Mutations in a minibinder against a methanogen dehydrogenase

The target was F420-dependent methylenetetrahydromethanopterin dehydrogenase from an uncultured Methanobrevibacter species.

Target sequence: MVFELKLLISKIAIIKSGNIGTSPVIDLLLDERADRPNIDVRTFGSGAKMNPEQVEDVVPKIDAFEPDFAIFISPNPGAPGPAKAREMLSAKDIPAIIVGDAPGKGKKDEMDEQGLGYIIVMSDPMIGAKREWLDPTEMAIFNSDILKVL

Starting binder sequence: GRKIYIYRIKNIDDLELLFLALFAYAYKHKGIYVELDFFREDGEIYVEIEASEELINYLKEVLNN

Backbone model:
């Protein structure tokens, strides 16, 4: 199974806009552990700013890399910048997946029509859960425990 | 319909396998939708995965081996 994954996907563009805890997890899993002969990962970022101008600047830069697959990571896929990124990615002839926090749930029908995949992380593995059983102290402990798994 | 699957993450390899499986499935299938909810119980880390029945069945085969 893992062997087949490595053979199917060879060039991955990661596009980051804004900050979420899931982003460094994906970096660790795809880029940092990437002594993988079949996978080449490149990260492109607009930084912490998520406005359309910065996103419009960064998304086209992936074209020179010629990726087979794109992952766009942002706290809110519905914000104006990320919304523009989704339009631009939807127009490209490669599979793309959006990784976002809970606000992204409101855009799932739109992303489905755009032909985009989406992973919504309800509780960030780096910052902690939003479930009722967690309080601020337990969230700090949770973040410490998830870091040990990484 | 949509199903829920709870997976225990014992180490970074489990987390890697989860995300790689999701990305591989998304590469083959347009328009997938997955919700992940990480939580801690009794000192262990879990993820509650909500997705289509087909994706849950795929994940059960990949993650339980």
């Amino acid at each position: 199974m893992v062997f087949e994954l490595k053979l199917l996907i060879s060039k991955i563009a990661i596009i980051k806009s804004g900050n979420i805890g899931t982003s460094p997890v994906i970096d660790l899993l795809l880029d940092e552990r990437a002594d993988r002969p079949n996978i080449d990962v490149r990260t492109f970022g607009s930084g912490a700013k998520m406005n359309p101008e910065q996103v419009e600047d960064v998304v086209p830069k992936i074209d020179a890399f010629e990726p087979d697959f794109a992952i766009f990571i942002s706290p809110n896929p519905g914000a104006p910048g990320p919304a523009k990124a989704r339009e631009m990615l939807s127009a490209k002839d490669i599979p793309a997946i959006i990784v976002g926090d809970a606000p992204g749930k409101g855009k799932k029908d739109e992303m489905d029509e755009q032909g985009l995949g989406y992973i919504i992380v309800m509780s960030d593995p780096m910052i902690g859960a939003k479930r009722e059983w967690l309080d601020p102290t337990e969230m700090a402990i949770f973040n410490s425990d998830i870091l040990k798994v990484l | 319909g949509r199903k829920i699957y709870i997976y225990r993450i014992k180490n970074i390899d489990d987390l890697e396998l989860l995300f790689l499986a999701l990305f591989a499935y998304a590469y083959k299938h347009k328009g997938i939708y997955v919700e992940l909810d990480f939580f801690r119980e009794d000192g262990e880390i879990y993820v509650e995965i909500e997705a289509s029945e087909e994706l849950i069945n795929y994940l059960k085969e990949v993650l339980n081996n």

All structures and binding outcomes described here were computed by a predictive model, not measured.

1. Phe23→Arg and Ile32→Val, made together in the starting binder, were predicted to weaken binding greatly. No reliable complex emerged. In the starting design, Phe23 of the binder's first helix had rested among the target's Ile26, Leu30, Phe69, Ile71, Ile97 and Ile119, while loop residue Ile32 formed a backbone hydrogen bond with target Tyr118. Burying a charge in so nonpolar a pocket was the likelier problem, although the mutations were not separated. The starting design remained the template.

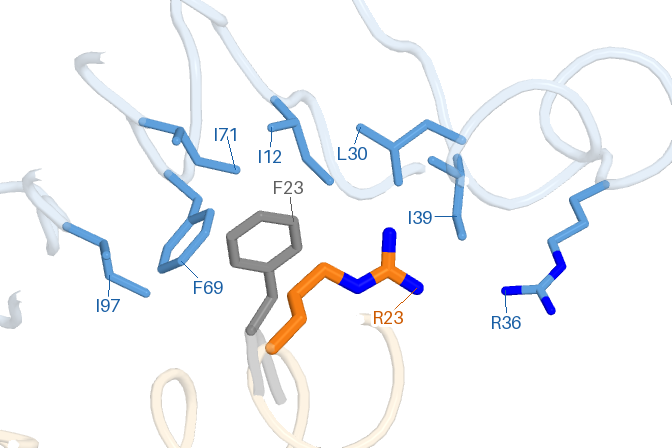
Phe23→Arg near target Leu30, Phe69, Ile71 and Ile97, with the old side chain in gray, the new one in orange and target residues in blue. Here and below, any dashes link polar atoms that lie close in one sampled model; the description keeps to bonds found in a majority of the models.

2. Gly31→Asn, in the loop after the binder's first helix, was predicted to strengthen binding. Glycine had only grazed the target's Asp112, Leu116 and Gly117. Asparagine formed a hydrogen bond with Asp112 and lay against target Gly115. Its small amide side chain, which can both donate and accept hydrogen bonds, apparently suited this polar edge of the site. The candidate became the template.

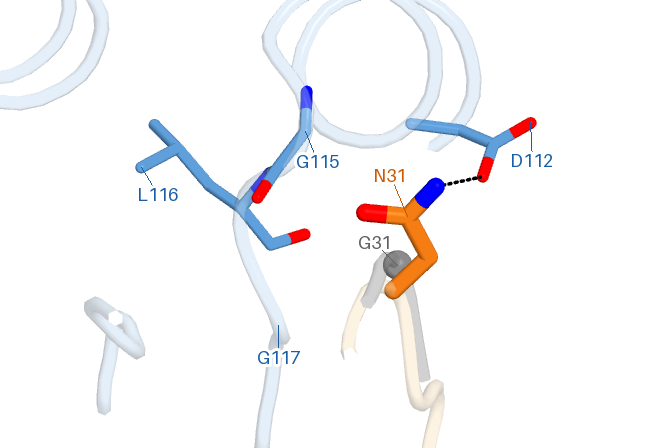
Gly31→Asn beside target Asp112, Gly115, Leu116 and Gly117.

3. With Glu35→Arg, in the binder's second strand, predicted binding weakened. Glutamate had formed a salt bridge with the target's Lys105, whereas arginine only leaned on target Met122. Binder Phe23 also lost touch with target Leu30. The charge reversal probably cost more than the new packing returned, since it placed a positive group where the lysine had had a negative partner. The template was kept.

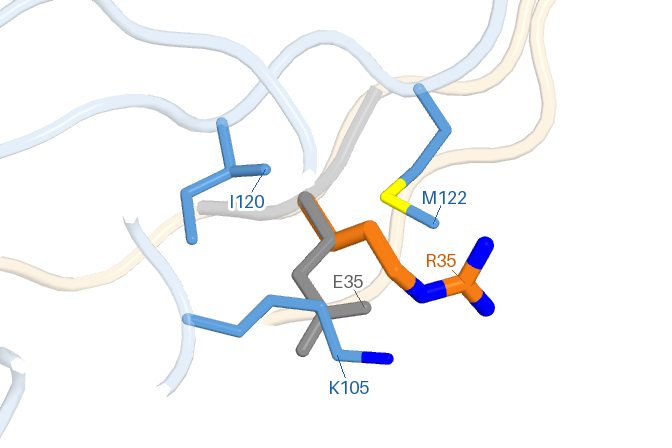
Glu35→Arg with target Lys105, Ile120 and Met122.

4. The candidate carrying Ile12→Met and Ile45→Phe was predicted to leave binding essentially unchanged. In the first helix, Met12 retained contact with the target's Arg33 and Leu150 and the backbone hydrogen bond to Val149, but gave up Leu29. In the third strand, Phe45 still met target Ile146 and traded Asp145 for Phe142 and Val149. These exchanges of one hydrophobic group for another may each have been harmless, or may have offset each other. Neither was carried forward.

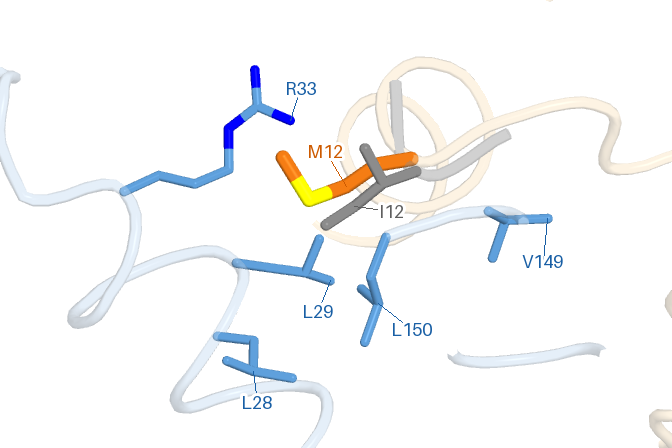
Ile12→Met among target Leu29, Arg33, Val149 and Leu150.

5. Val34→Leu was predicted to weaken binding. This residue of the binder's second strand paired with a target strand through backbone hydrogen bonds to Tyr118 and Ile120. Leucine preserved those bonds and added contact with target Ile119, so the local contacts did not explain the result. Farther away, binder Asp13 lost its salt bridge with target Arg33. The larger side chain may have nudged the binder out of position, and the template retained valine.

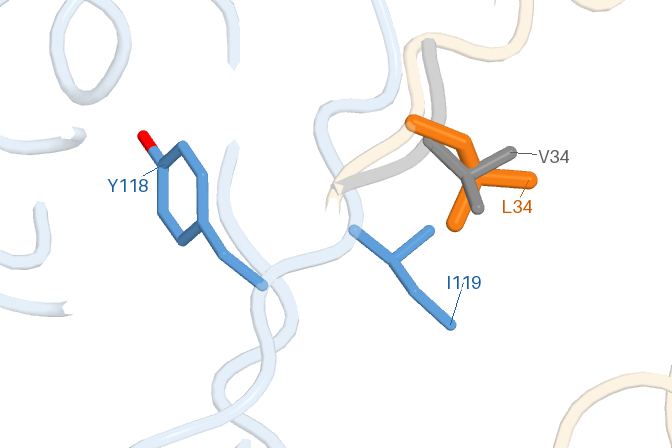
Val34→Leu next to target Tyr118 and Ile119.

6. Combining Leu15→Asn with Val62→Ile gave weaker predicted binding. Leu15, in the first helix, had rested on the target's Val25, but asparagine barely reached Val25, Leu29 or Val149. Position 62, in the second helix, touched target Met1 both before and after mutation. A polar amide facing aliphatic side chains was the more plausible cause, though this candidate could not establish it. Both mutations were dropped.

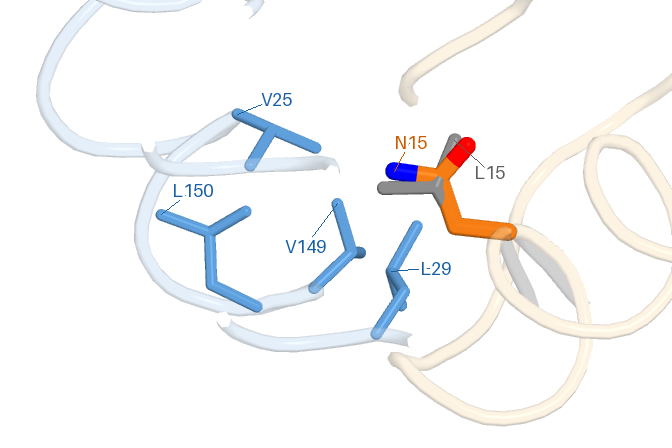
Leu15→Asn facing target Val25, Leu29, Val149 and Leu150.

7. Ile32→Lys together with Phe38→Tyr was predicted to weaken binding sharply. Lys32 lost the backbone hydrogen bond to the target's Tyr118 and made only glancing contact there, while neighboring binder Asn31 drew away from target Gly115. In the second strand, Tyr38 stayed on target Val121 but exchanged Pro125 for Phe142. Loosening of the loop that led into the paired strand, or a hydroxyl group in nonpolar surroundings, could have been responsible. The template stood.

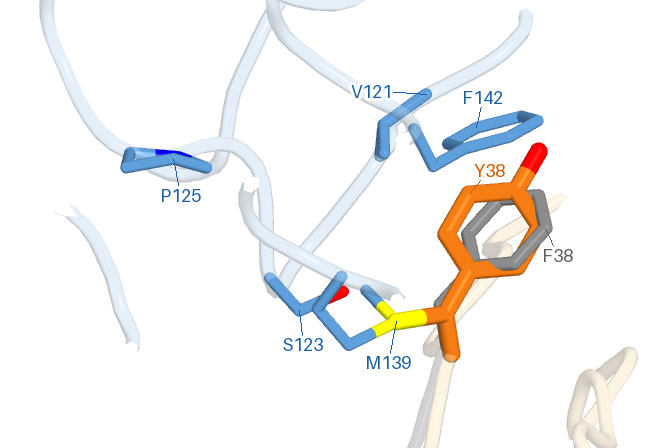
Phe38→Tyr with target Val121, Ser123, Pro125 and Phe142.

8. Weaker binding was predicted for Leu15→Tyr with Ile45→Trp. Tyr15 kept contact with the target's Val25 and added Leu29, while Trp45 left Asp145 and Ile146 for Phe142. Nearby, binder Arg40 no longer packed against target Phe142 and Asp145, and binder Ile12 lost its backbone hydrogen bond to target Val149. The bulky rings may have displaced the binder from this target helix, despite a new salt bridge between binder Asp37 and target Lys130. The candidate was set aside.

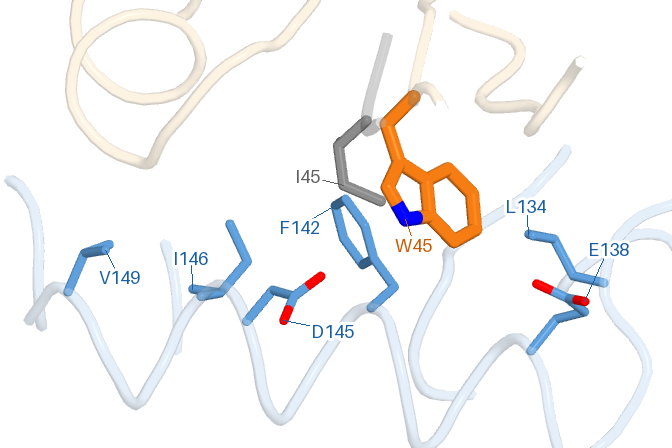
Ile45→Trp beside target Phe142, Asp145, Ile146 and Val149.

9. Ala21→Phe and Val34→Met were predicted to weaken binding severely. The model could not place this candidate with confidence, so there were no new contacts to interpret. Ala21, in the first helix, had scarcely touched the target's Met1, and Val34 had been bonded through its backbone to target Tyr118 and Ile120. Both mutations added bulk, which might have disturbed either the binder's own fold or the strand pairing. Neither was retained.

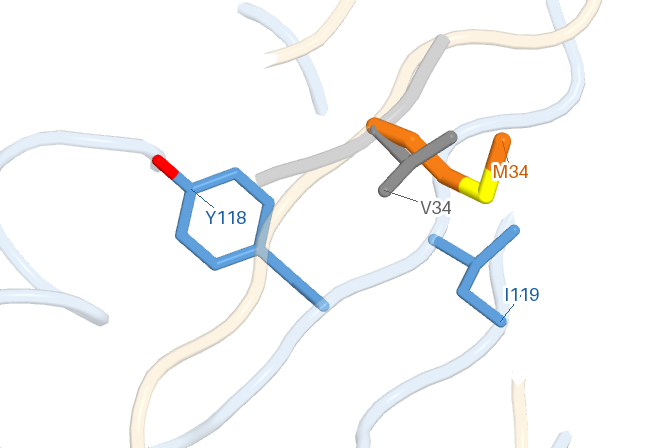
Val34→Met alongside target Tyr118 and Ile119.

10. For Phe23→Trp with Ile32→Tyr, the prediction was much weaker binding. No dependable bound arrangement was found. Tryptophan is largely hydrophobic, but its indole may have fitted poorly in the pocket that the target's Phe69, Ile71 and Ile97 helped form around Phe23. Tyrosine could equally have upset the loop where Ile32 had bonded to the backbone of target Tyr118. The template was unchanged.

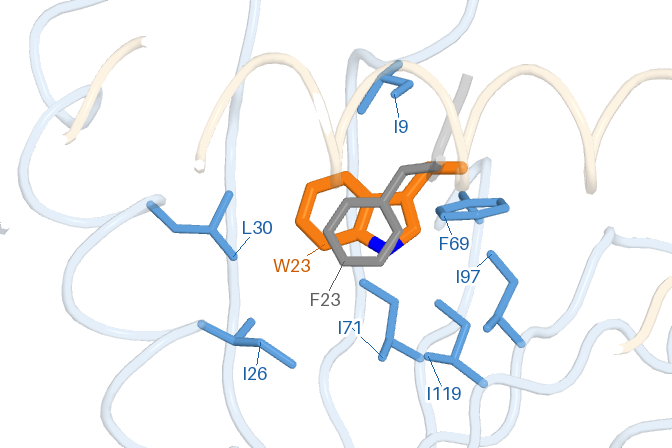
Phe23→Trp amid target Ile26, Leu30, Phe69, Ile71, Ile97 and Ile119.

11. Phe23→Tyr paired with Glu35→Arg was predicted to weaken binding drastically. The position of the binder on the target was left uncertain. Glu35→Arg alone, in candidate 3, had removed the salt bridge to target Lys105 yet still allowed a complex, so the further decline pointed to Tyr23, at least in this combination. Its hydroxyl would probably have found neither room nor a hydrogen-bonding partner in the nonpolar pocket. The candidate was not adopted.

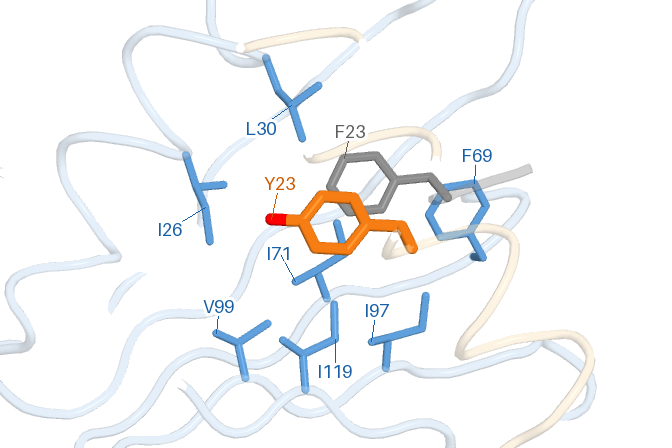
Phe23→Tyr with target Ile26, Leu30, Phe69, Ile71, Ile97 and Val99.

12. Leu15→Ile and Glu16→Asp, adjacent in the first helix, weakened predicted binding. Ile15 only brushed the target's Val25, on which leucine had packed. Asp16 kept contact with target Leu29 but lost the salt bridges that glutamate had made with Arg33 and Arg36. Both mutations were chemically conservative, which suggested that shape and reach mattered here: aspartate has the same charge as glutamate but is shorter by a methylene group. Their separate effects were unknown, and the template was kept.

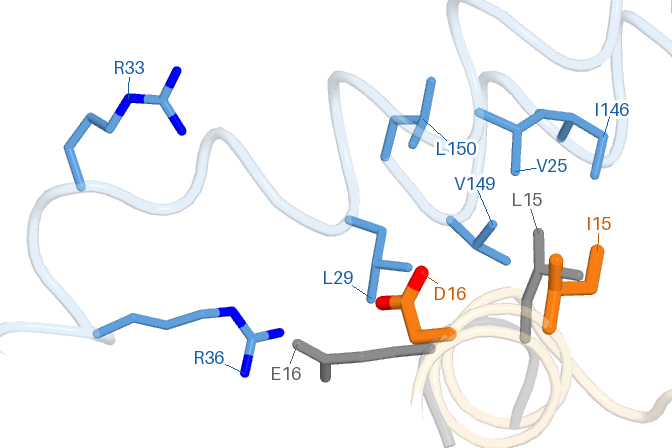
Glu16→Asp and Leu15→Ile near target Val25, Leu29, Arg33 and Arg36.

13. The single mutation Leu20→Arg was predicted to weaken binding. From the first helix, leucine had packed against the target's Val2 and Leu5. Arginine abandoned both and lay against target Arg36, bringing like charges together. Lost hydrophobic contact and electrostatic repulsion probably outweighed small gains elsewhere, such as that between binder Phe19 and target Thr22. Leucine stayed in the template.

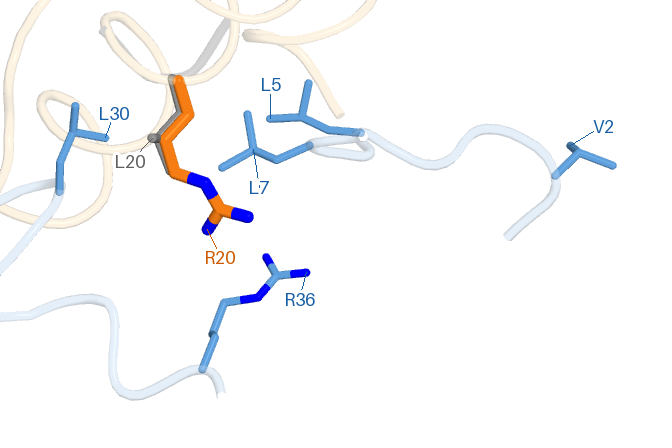
Leu20→Arg with target Val2, Leu5, Leu30 and Arg36.

14. A large loss of binding was predicted for Ile9→Thr with Phe23→Met. The candidate yielded no trustworthy complex. In the binder, loop residue Ile9 had originally rested on the target's Val149, and threonine offered less nonpolar surface. Methionine preserved the hydrophobic character of position 23 but lacked the flat, rigid ring. The pocket may therefore have required a particular shape as well as low polarity, although Thr9 could also have been responsible. Both mutations were discarded.

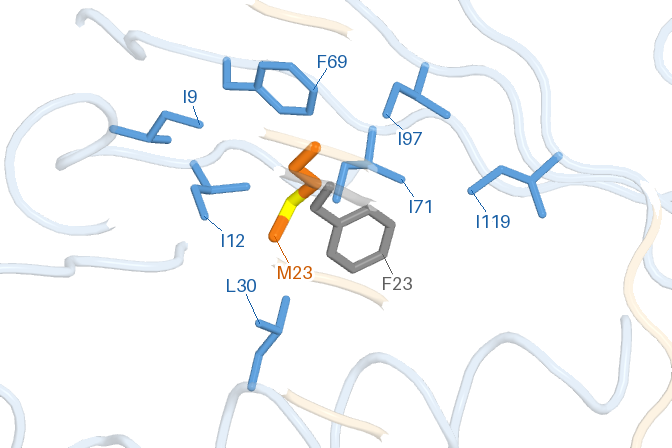
Phe23→Met among target Leu30, Phe69, Ile71, Ile97 and Ile119.

15. Phe19→Trp and Leu20→Met, both in the first helix, were predicted to strengthen binding greatly. Phe19 had packed only on the target's Leu29, whereas Trp19 also reached Thr22, Ile26, Ile119 and Val121. Met20 kept target Val2 and Leu5 and extended to Arg36, without the charge that arginine had brought there. Binder Ala26 settled against target Phe69 and Ile97, while binder Phe23 gave up Ile119 and binder Ile12 lost its backbone bond to Val149. The indole appeared to fill spare hydrophobic space, but the gain could be assigned only to the pair. This candidate became the template.

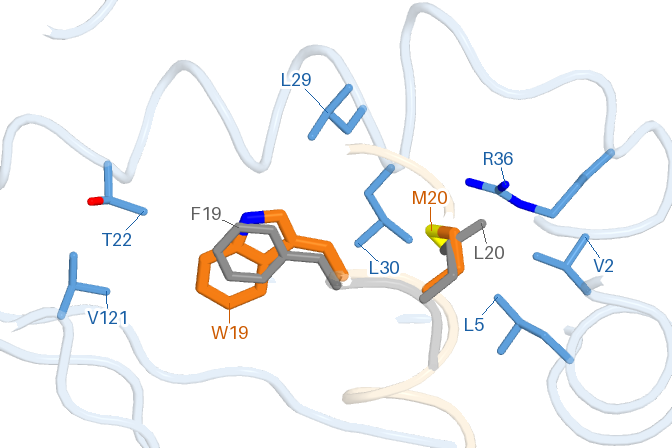
Phe19→Trp and Leu20→Met with target Val2, Leu5, Thr22, Leu29, Arg36 and Val121.

16. Val34→Ile with Glu35→Asn was predicted to weaken binding substantially. Ile34 kept the backbone hydrogen bond to the target's Ile120 but lost the one to Tyr118, along with packing on Ile119. Uncharged Asn35 touched target Met122 and made no salt bridge with Lys105. Binder Asn31 also lost its hydrogen bond to target Asp112, and binder Trp19 slipped off Val121. The pair seemed to have loosened the strand pairing and the contacts around it, and the template was retained.

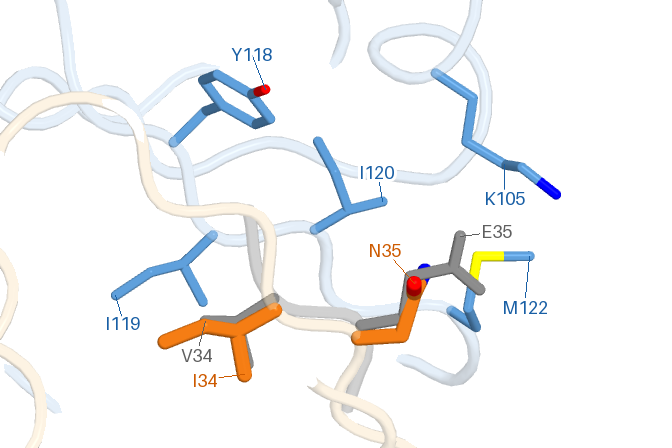
Val34→Ile and Glu35→Asn opposite target Lys105, Tyr118, Ile119, Ile120 and Met122.

The best design overall was candidate 15, which carried Phe19→Trp, Leu20→Met and Gly31→Asn. It was predicted to bind far more strongly than the starting design, through a confidently modelled interface.

Final binder sequence: GRKIYIYRIKNIDDLELLWMALFAYAYKHKNIYVELDFFREDGEIYVEIEASEELINYLKEVLNN

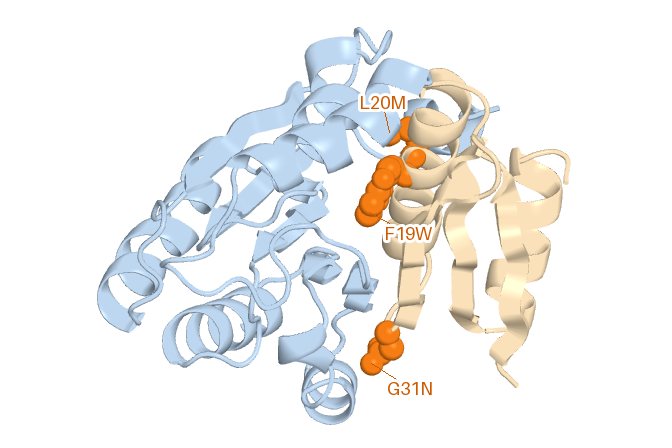
The whole final complex, with the target in pale blue, the binder in pale orange and the side chains that differ from the start as orange spheres.

The predictions favored a binder that laid a hydrophobic helix face against this target and paired a strand with target residues 118 to 122. On the helix, they favored phenylalanine at position 23, in the pocket around target Phe69, Ile71 and Ile97, and tryptophan at 19 together with a flexible, uncharged methionine at 20. Leucine was preferred at 15. Along the strand and the loop before it, the preferred residues were a compact valine at 34, isoleucine at 32 and asparagine at 31, whose hydrogen bond reached the backbone of target Asp112. Glutamates at binder positions 16 and 35 supplied salt bridges, the first to target Arg33 and Arg36 and the second to Lys105.

The clearest things to avoid, each predicted to weaken binding on its own, were arginine at binder position 20 or 35, near positive target residues, and leucine in place of Val34. The predictions also disfavored every candidate that replaced Phe23, Ile32 or Leu15, shortened Glu16 or put tryptophan at 45, although each of those changes was accompanied by another mutation.